An arginine with another close by lends positive charge to this site on bacterial serine/threonine-protein phosphatase 1, the target of a 67-residue minibinder. Every structure and outcome here is a computational prediction, judged at the interface, and none is measured.

Target: MICGFLTATISSLRFWIEILNTGRAKGEMRRVFAIGDIHGCLDQLRILVEKIAVDREDDTLVFVGDYIDRGRRAREVVDYIIRLRNRIKNVVCLLGNHEQMFLRYLEGADEEMYLYNGGRATLFSYGIPVMSAPQERKAAVPEDHLLFFQSLLPYYETENYIFVHAGLLPGLMPGEQNLHDLLWIRQEFISSNYDFGKKVVFGHTPMRRPLIEENKIGIDTGAFAGGNLTCVELPKLIIHQV

Starting binder: GIDVSGMSDEDIFALIDELKEKIAASNDDDKDLQQQLVEAWEELVRRSGNPALEDDLQVAKFRLSDD

Predicted structure:
């Protein structure tokens, strides 16, 4: 009995160690680059990615969502990011509220809301007529693009950071949040000094400059509206802009 | 500025479309037109609390503050 118990204990420890080594990002051993809302600004995106020189094996590249709408080259932005995922080992793509609205529009839901939020630019980019049926809309979107949108994460967490499109309701951890707040929250999060235990990196609410506070880092700087496209490089907290 | 408080939602949306056209046609940052656009969006957001309309309000505010 004692020999069997000891053997089982050793096996459990080895399994636990392998889970830690394979399934989790280690703290700040590797650089993380987080890019703010793009909204179809392909030229700024290409320049920024070239500038930051992400290491294809060791670095992690995080996109906080809002790839589409408003700007003119939404389809091409999505294409570009899909191709980046083929070249860079660790690319994390988050869901933004504009991707949520687009997916709902493709299903025939909330159509006027999407069109008022700059959705016409994305429809034009994909060649989707505004007066189309849902089946026709989906047929106009390439299969790899549909898979991209469906694969987007609601948040991404490392040892030292939480990445999310809009923010977190204070008092709740990421896994306790409803999807609406993860994609749509504004002042309830931005005005709060609540300590989530990690800095929260977010987009969604455009600001003239990145917001750097003890509990949060805001990186939507209004690229499509004449502002910069921003990337934050962590853990050194280096701001890259174009 | 502009007082839209007495307008219907439909009339405010029509005003927003008109303002967007005027701003696009001017090729300048007509601050009065952009301020009117912010005020129109603020009233619609106040009436409905619709977070998608707040998205448009934030864009309008960003553009108004561009200097």
């Amino acid at each position: 009995m004692i020999c069997g118990f000891l053997t089982a204990t050793i096996s459990s420890l080895r399994f636990w160690i392998e889970i830690l080594n394979t399934g989790r990002a280690k703290g700040e051993m590797r650089r993380v680059f987080a890019i703010g809302d793009i909204h179809g600004c392909l030229d700024q995106l290409r320049i920024l990615v070239e500038k930051i020189a992400v290491d294809r094996e060791d670095d992690t590249l995080v996109f906080v969502g809002d790839y589409i709408d408003r700007g003119r080259r939404a389809r091409e932005v999505v294409d570009y990011i899909i191709r980046l995922r083929n070249r860079i080992k660790n690319v994390v793509c988050l869901l933004g509220n504009h991707e949520q609205m687009f997916l709902r529009y493709l299903e025939g839901a909330d159509e006027e809301m999407y069109l008022y939020n700059g959705g016409r630019a994305t429809l034009f980019s994909y060649g989707i007529p505004v007066m189309s049926a849902p089946q026709e809309r989906k047929a106009a979107v390439p299969e790899d693009h549909l898979l991209f949108f469906q694969s987007l994460l609601p948040y991404y967490e490392t040892e030292n950071y939480i990445f999310v499109h809009a923010g977190l309701l204070p008092g709740l951890m990421p896994g306790e949040q409803n999807l609406h707040d993860l994609l749509w929250i504004r002042q309830e999060f931005i005005s709060s000094n609540y300590d989530f235990g990690k800095k929260v990196v977010f987009g969604h609410t455009p600001m003239r400059r990145p917001l750097i506070e003890e509990n949060k880092i805001g990186i939507d700087t209004g690229a499509f509206a004449g502002g910069n496209l921003t990337c934050v490089e962590l853990p050194k907290l280096i701001i890259h802009q174009v | 500025g502009i007082d839209v408080s007495g307008m219907s939602d439909e009339d405010i949306f029509a005003l927003i479309d008109e303002l967007k056209e005027k701003i696009a046609a001017s090729n300048d940052d007509d601050k009065d037109l952009q301020q009117q656009l912010v005020e129109a969006w603020e009233e619609l957001v106040r009436r409905s609390g619709n977070p998608a309309l707040e998205d448009d309000l934030q864009v309008a505010k960003f553009r108004l503050s561009d200097d």

Below, residues numbered 70 and above are the target's, and the rest are the binder's. Each candidate is made from, and compared with, the current lead, initially the starting binder.

R63, in the binder's third helix, rests against the target's A225. What does R63→Q do?

Prediction: The modelled interface is essentially unchanged, and the lead stays. Glutamine keeps the A225 contact, which apparently needs no positive charge.

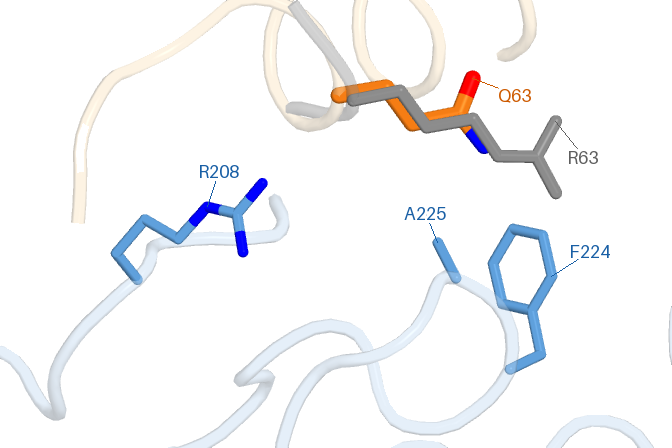
R63→Q near target R208, F224 and A225, with the old side chain gray, the new one orange and target residues blue. Dashes in these pictures mark polar contacts in a single prediction; some don't hold up in repeat predictions, and the text doesn't count them.

In the same helix, D55 forms salt bridges with the target's R70 and R186 and a hydrogen bond with H98, while Q58 lies against R186 and P206. How do D55→T and Q58→N fare together?

Prediction: The candidate is predicted to bind far worse and cannot be placed reliably. Neutral threonine cannot form salt bridges, and asparagine has less reach than glutamine, so either edit could be responsible.

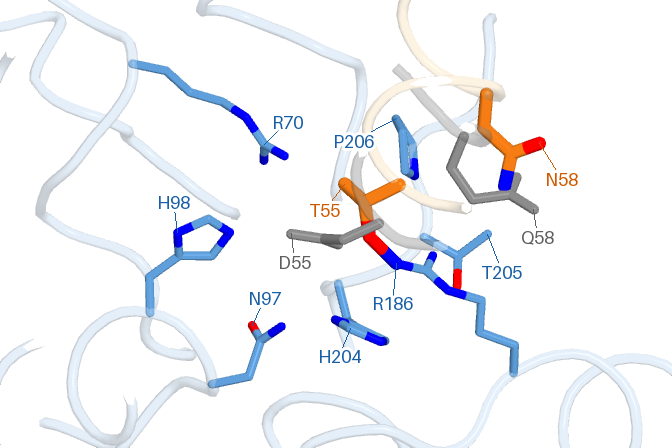
D55→T and Q58→N near target R70, H98, R186 and P206.

What if Q58→G alone removes the side chain that meets R186 and P206?

Prediction: The modelled interface deteriorates sharply, leaving no dependable binding position. Glycine probably both forfeits the packing and loosens the helix.

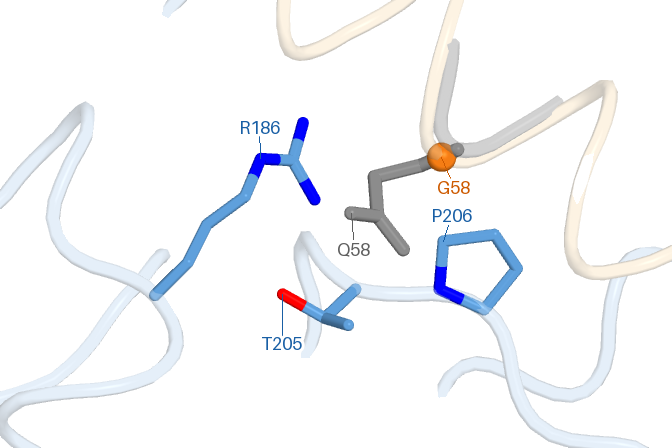
Q58→G beside target R186, T205 and P206.

The binder's F62 nestles among the target's P206, M207, R208, T221, G222 and A225. What follows from F62→R?

Prediction: Much worse binding is predicted, and the placement becomes uncertain. A flexible, charged chain seems a poor substitute for a nonpolar ring in this pocket, especially beside R208.

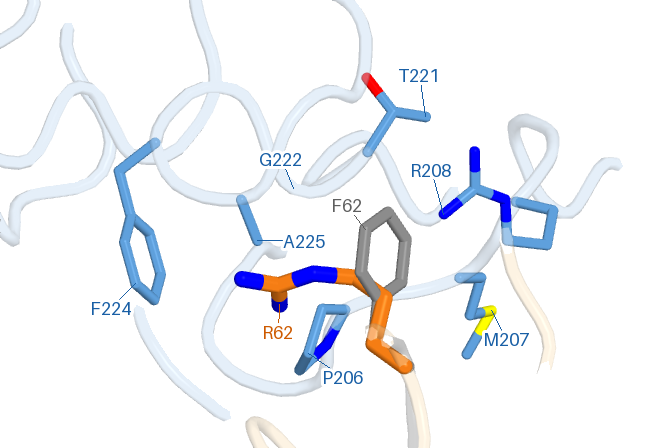
F62→R, laid onto the earlier pose, among target P206, M207, R208 and A225.

S65, near the end of that helix, only grazes the target's R208. How does S65→F perform with F62→Q in the pocket?

Prediction: Again the modelled interface deteriorates severely, with no trustworthy arrangement. Losing the ring at 62 is the likely cause, though the effect of F65 cannot be separated.

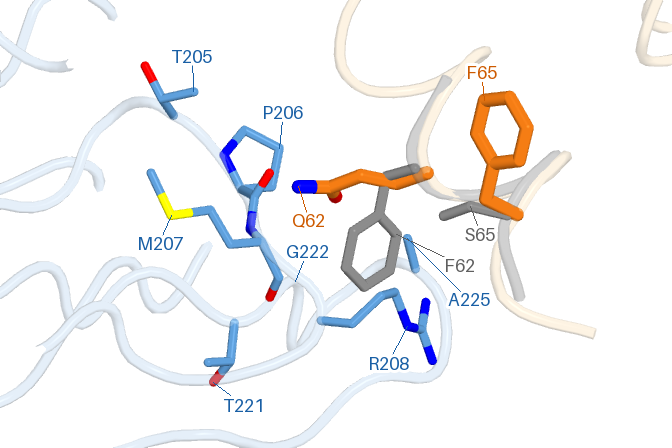
F62→Q and S65→F, laid onto the earlier pose, near target P206, M207 and R208.

The binder's E54 brushes the target's R186, and V59 leans on R70 and F224. What comes of E54→Q with V59→T?

Prediction: This pair is predicted to bind far worse, and its contacts cannot be read with confidence. Both edits roughly preserve shape, so chemistry may be the cause: a charge lost near R186, a hydroxyl added beside F224, or both.

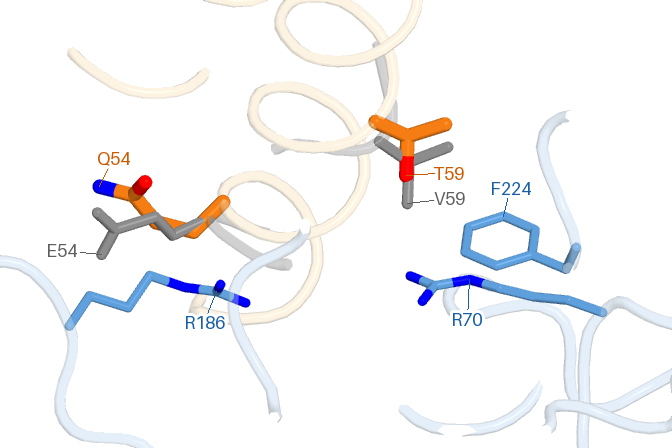
V59→T and E54→Q near target R70, R186 and F224.

Q58 meets R186 and P206, V59 meets R70 and F224, and D66, in the binder's tail, skims R208. What happens with Q58→R, V59→E and D66→H?

Prediction: A large deterioration of the modelled interface leaves the binder without a reliable position. R58 may repel R186, and E59 brings charge to an aromatic surface, but no edit can be singled out.

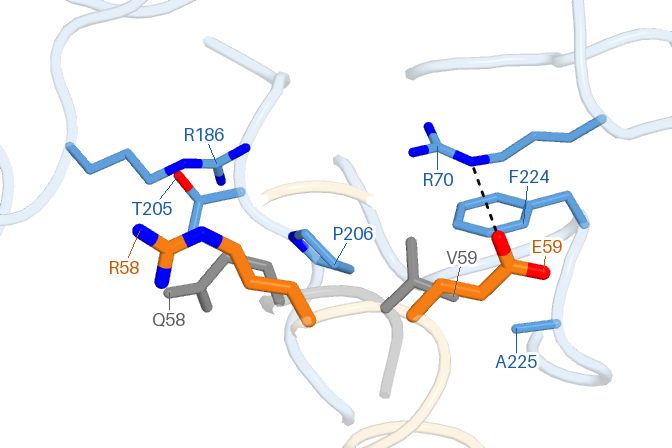
V59→E and Q58→R near target R70, R186, P206 and F224.

D55→Y puts an aromatic ring where the aspartate engages R70, R186 and H98. How does the candidate compare?

Prediction: It is expected to bind much worse, and no convincing complex emerges. Tyrosine is bulky, and like threonine it lacks the negative charge that this spot seems to require.

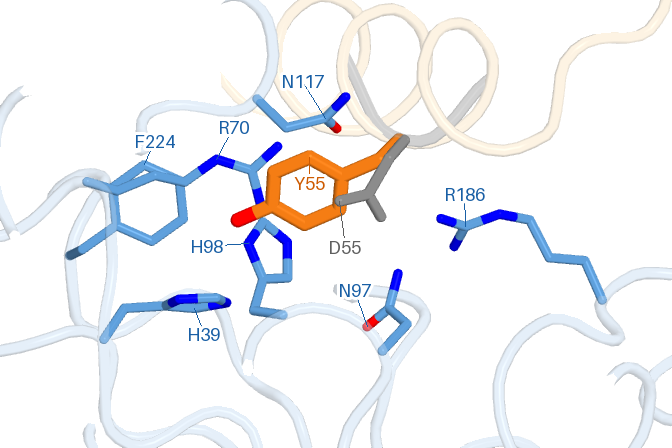
D55→Y, laid onto the earlier pose, among target R70, H98, N117 and R186.

D17, in the binder's first helix, lightly touches the target's Y116. What is the effect of D17→S with V59→D, at the contact with R70 and F224?

Prediction: The modelled interface deteriorates, less drastically, though the placement is still doubtful. Threonine, glutamate and aspartate at 59 all accompany losses, suggesting a preference for a nonpolar side chain, but each comes with other edits.

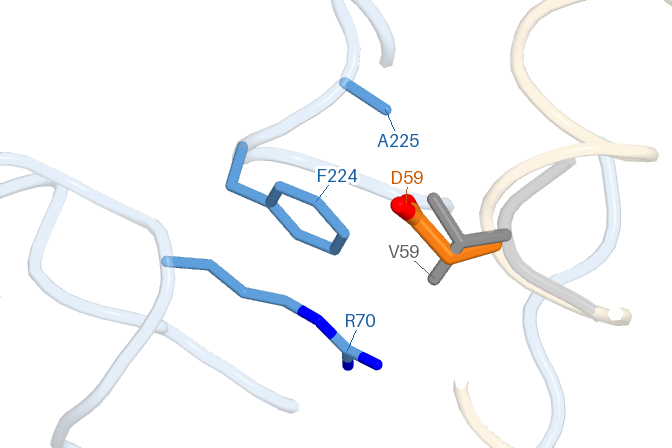
V59→D beside target R70, F224 and A225.

E54 brushes R186, F62 fills the pocket by P206 and M207, and R63 rests on A225. What do E54→D, F62→H and R63→K do together?

Prediction: Predicted binding is far worse, with no settled arrangement. The edits at 54 and 63 keep their charges, so suspicion falls on histidine, which is aromatic but smaller and more polar than phenylalanine.

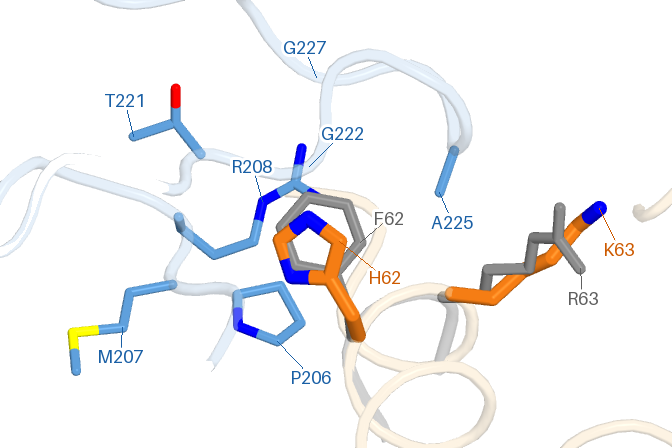
F62→H and R63→K, laid onto the earlier pose, near target P206, M207, R208 and A225.

In the first helix, F13 lies against the target's Y116, which D17 just reaches. How do F13→W and D17→E fare?

Prediction: The candidate is predicted to bind about as well, and the lead stays. W13 keeps the Y116 contact, E17 makes no lasting one, and packing of D56 against N117 and V59 against R70 lapses. This patch seems to accept either ring.

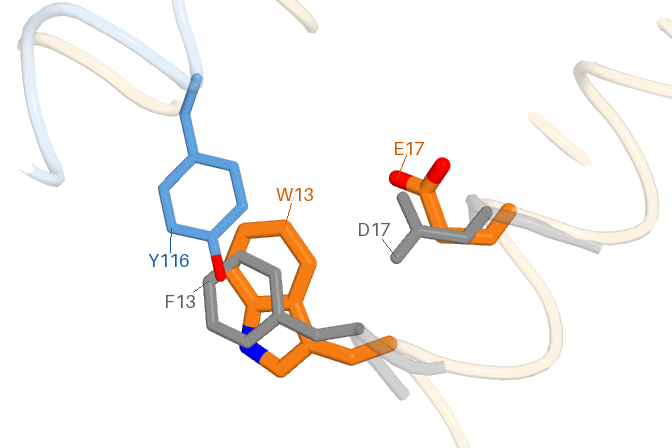
F13→W and D17→E beside target Y116.

The binder's D56 forms a salt bridge with R70 and touches N117, while E54 only brushes R186. What results from E54→D with D56→M?

Prediction: The modelled interface improves, and this candidate becomes the current lead. D54 forms a salt bridge with R186, and M56 gives up the R70 bridge but lies along Y116 and N117. D55 gains packing with N117, while V59 loses R70. A better-placed charge and added nonpolar surface may both help, though neither is isolated. The earlier loss involving E54→D now looks more attributable to its companion edits.

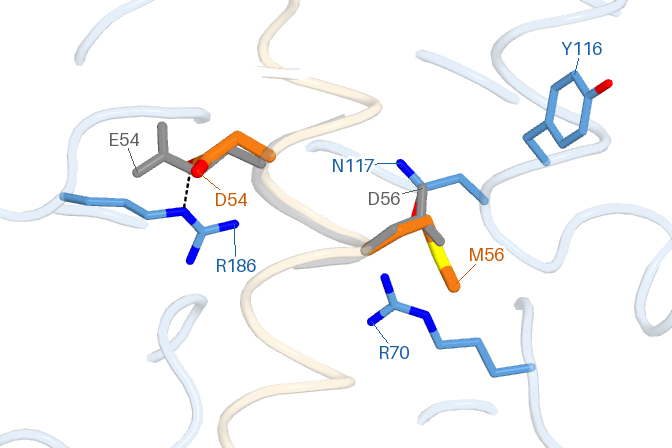
D56→M and E54→D near target R70, Y116, N117 and R186.

On this lead, what does reversing the charge next to the target's A225 with R63→E do?

Prediction: Predicted binding holds about level, so the edit is not carried forward. E63 only skims R208 and A225, and S65 gains a backbone hydrogen bond with R208. With positive, neutral and negative residues all tolerated, position 63 appears peripheral.

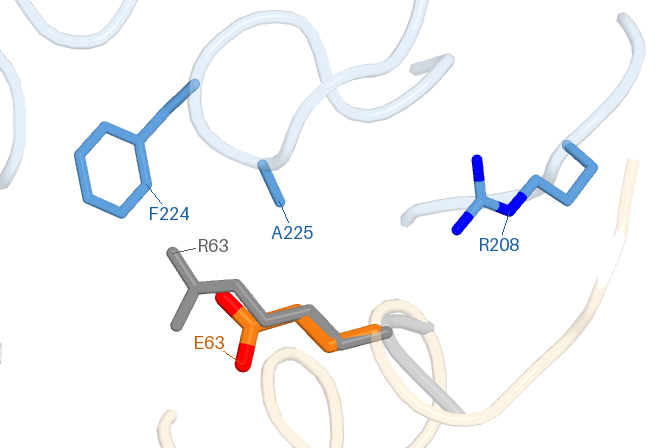
R63→E near target R208, F224 and A225.

A52, early in the third helix, touches the target's M113 and W184 and makes a backbone hydrogen bond with N117. What about A52→V?

Prediction: The candidate is predicted to bind better and takes over as the current lead. Valine keeps M113 and W184, reaches M101, and packs against N117 in place of the hydrogen bond. S65 also gains a backbone hydrogen bond with R208. The larger side chain probably fills a hydrophobic hollow that alanine leaves partly empty.

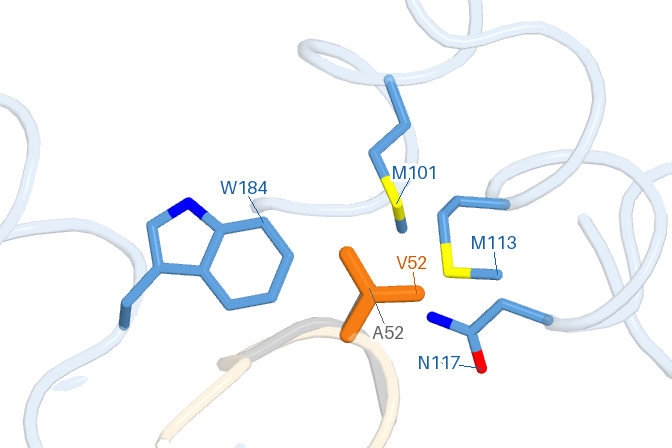
A52→V among target M101, M113, N117 and W184.

The binder's loop residue D29 has no persistent target contact, W41 in its second helix lies against Y116, and D66 skims R208. What do D29→T, W41→F and D66→A do?

Prediction: The modelled interface improves, and all three edits are kept. Neither T29 nor F41 holds a target contact, and A66 still only grazes R208, which loses its backbone hydrogen bond with S65 and a salt bridge with D67. The contacts do not explain this gain.

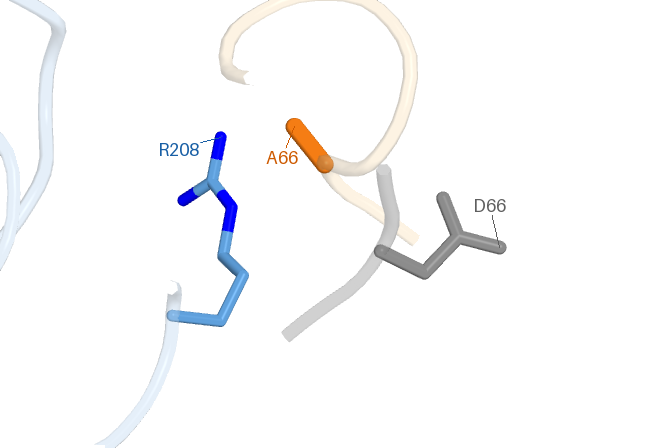
D66→A beside target R208.

That candidate is the best overall, carrying D29→T, W41→F, A52→V, E54→D, D56→M and D66→A. Its modelled interface is confident, and it is predicted to bind far better than the starting binder.

Final binder: GIDVSGMSDEDIFALIDELKEKIAASNDTDKDLQQQLVEAFEELVRRSGNPVLDDMLQVAKFRLSAD

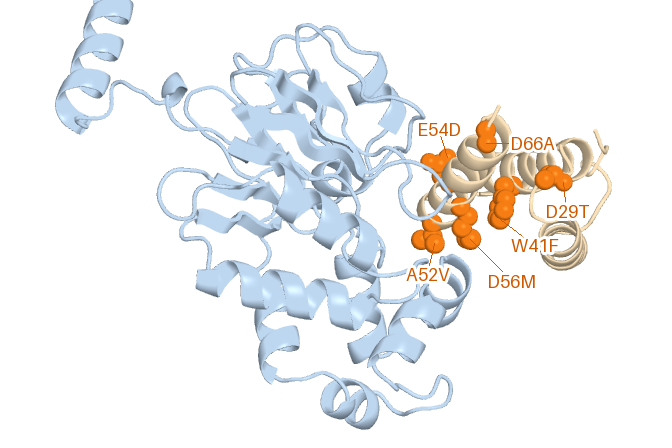
The final complex, with the target pale blue, the binder pale orange and side chains that differ from the start as orange spheres.

For this target, the predictions favor an interface carried by the binder's third helix. They favor aspartate at 55 between the target's R70 and R186, phenylalanine at 62 in the pocket by P206 and M207, glutamine at 58 against R186 and P206, and valine at 52 against M101, M113 and W184. On evidence from combined edits only, they also favor aspartate at 54, methionine at 56 and nonpolar valine at 59 beside F224. Position 63 tolerates varied charge, and either aromatic tried at 13 suits Y116. They argue against removing the charge at 55, putting glycine at 58, or placing polar or charged side chains at 62 and probably 59.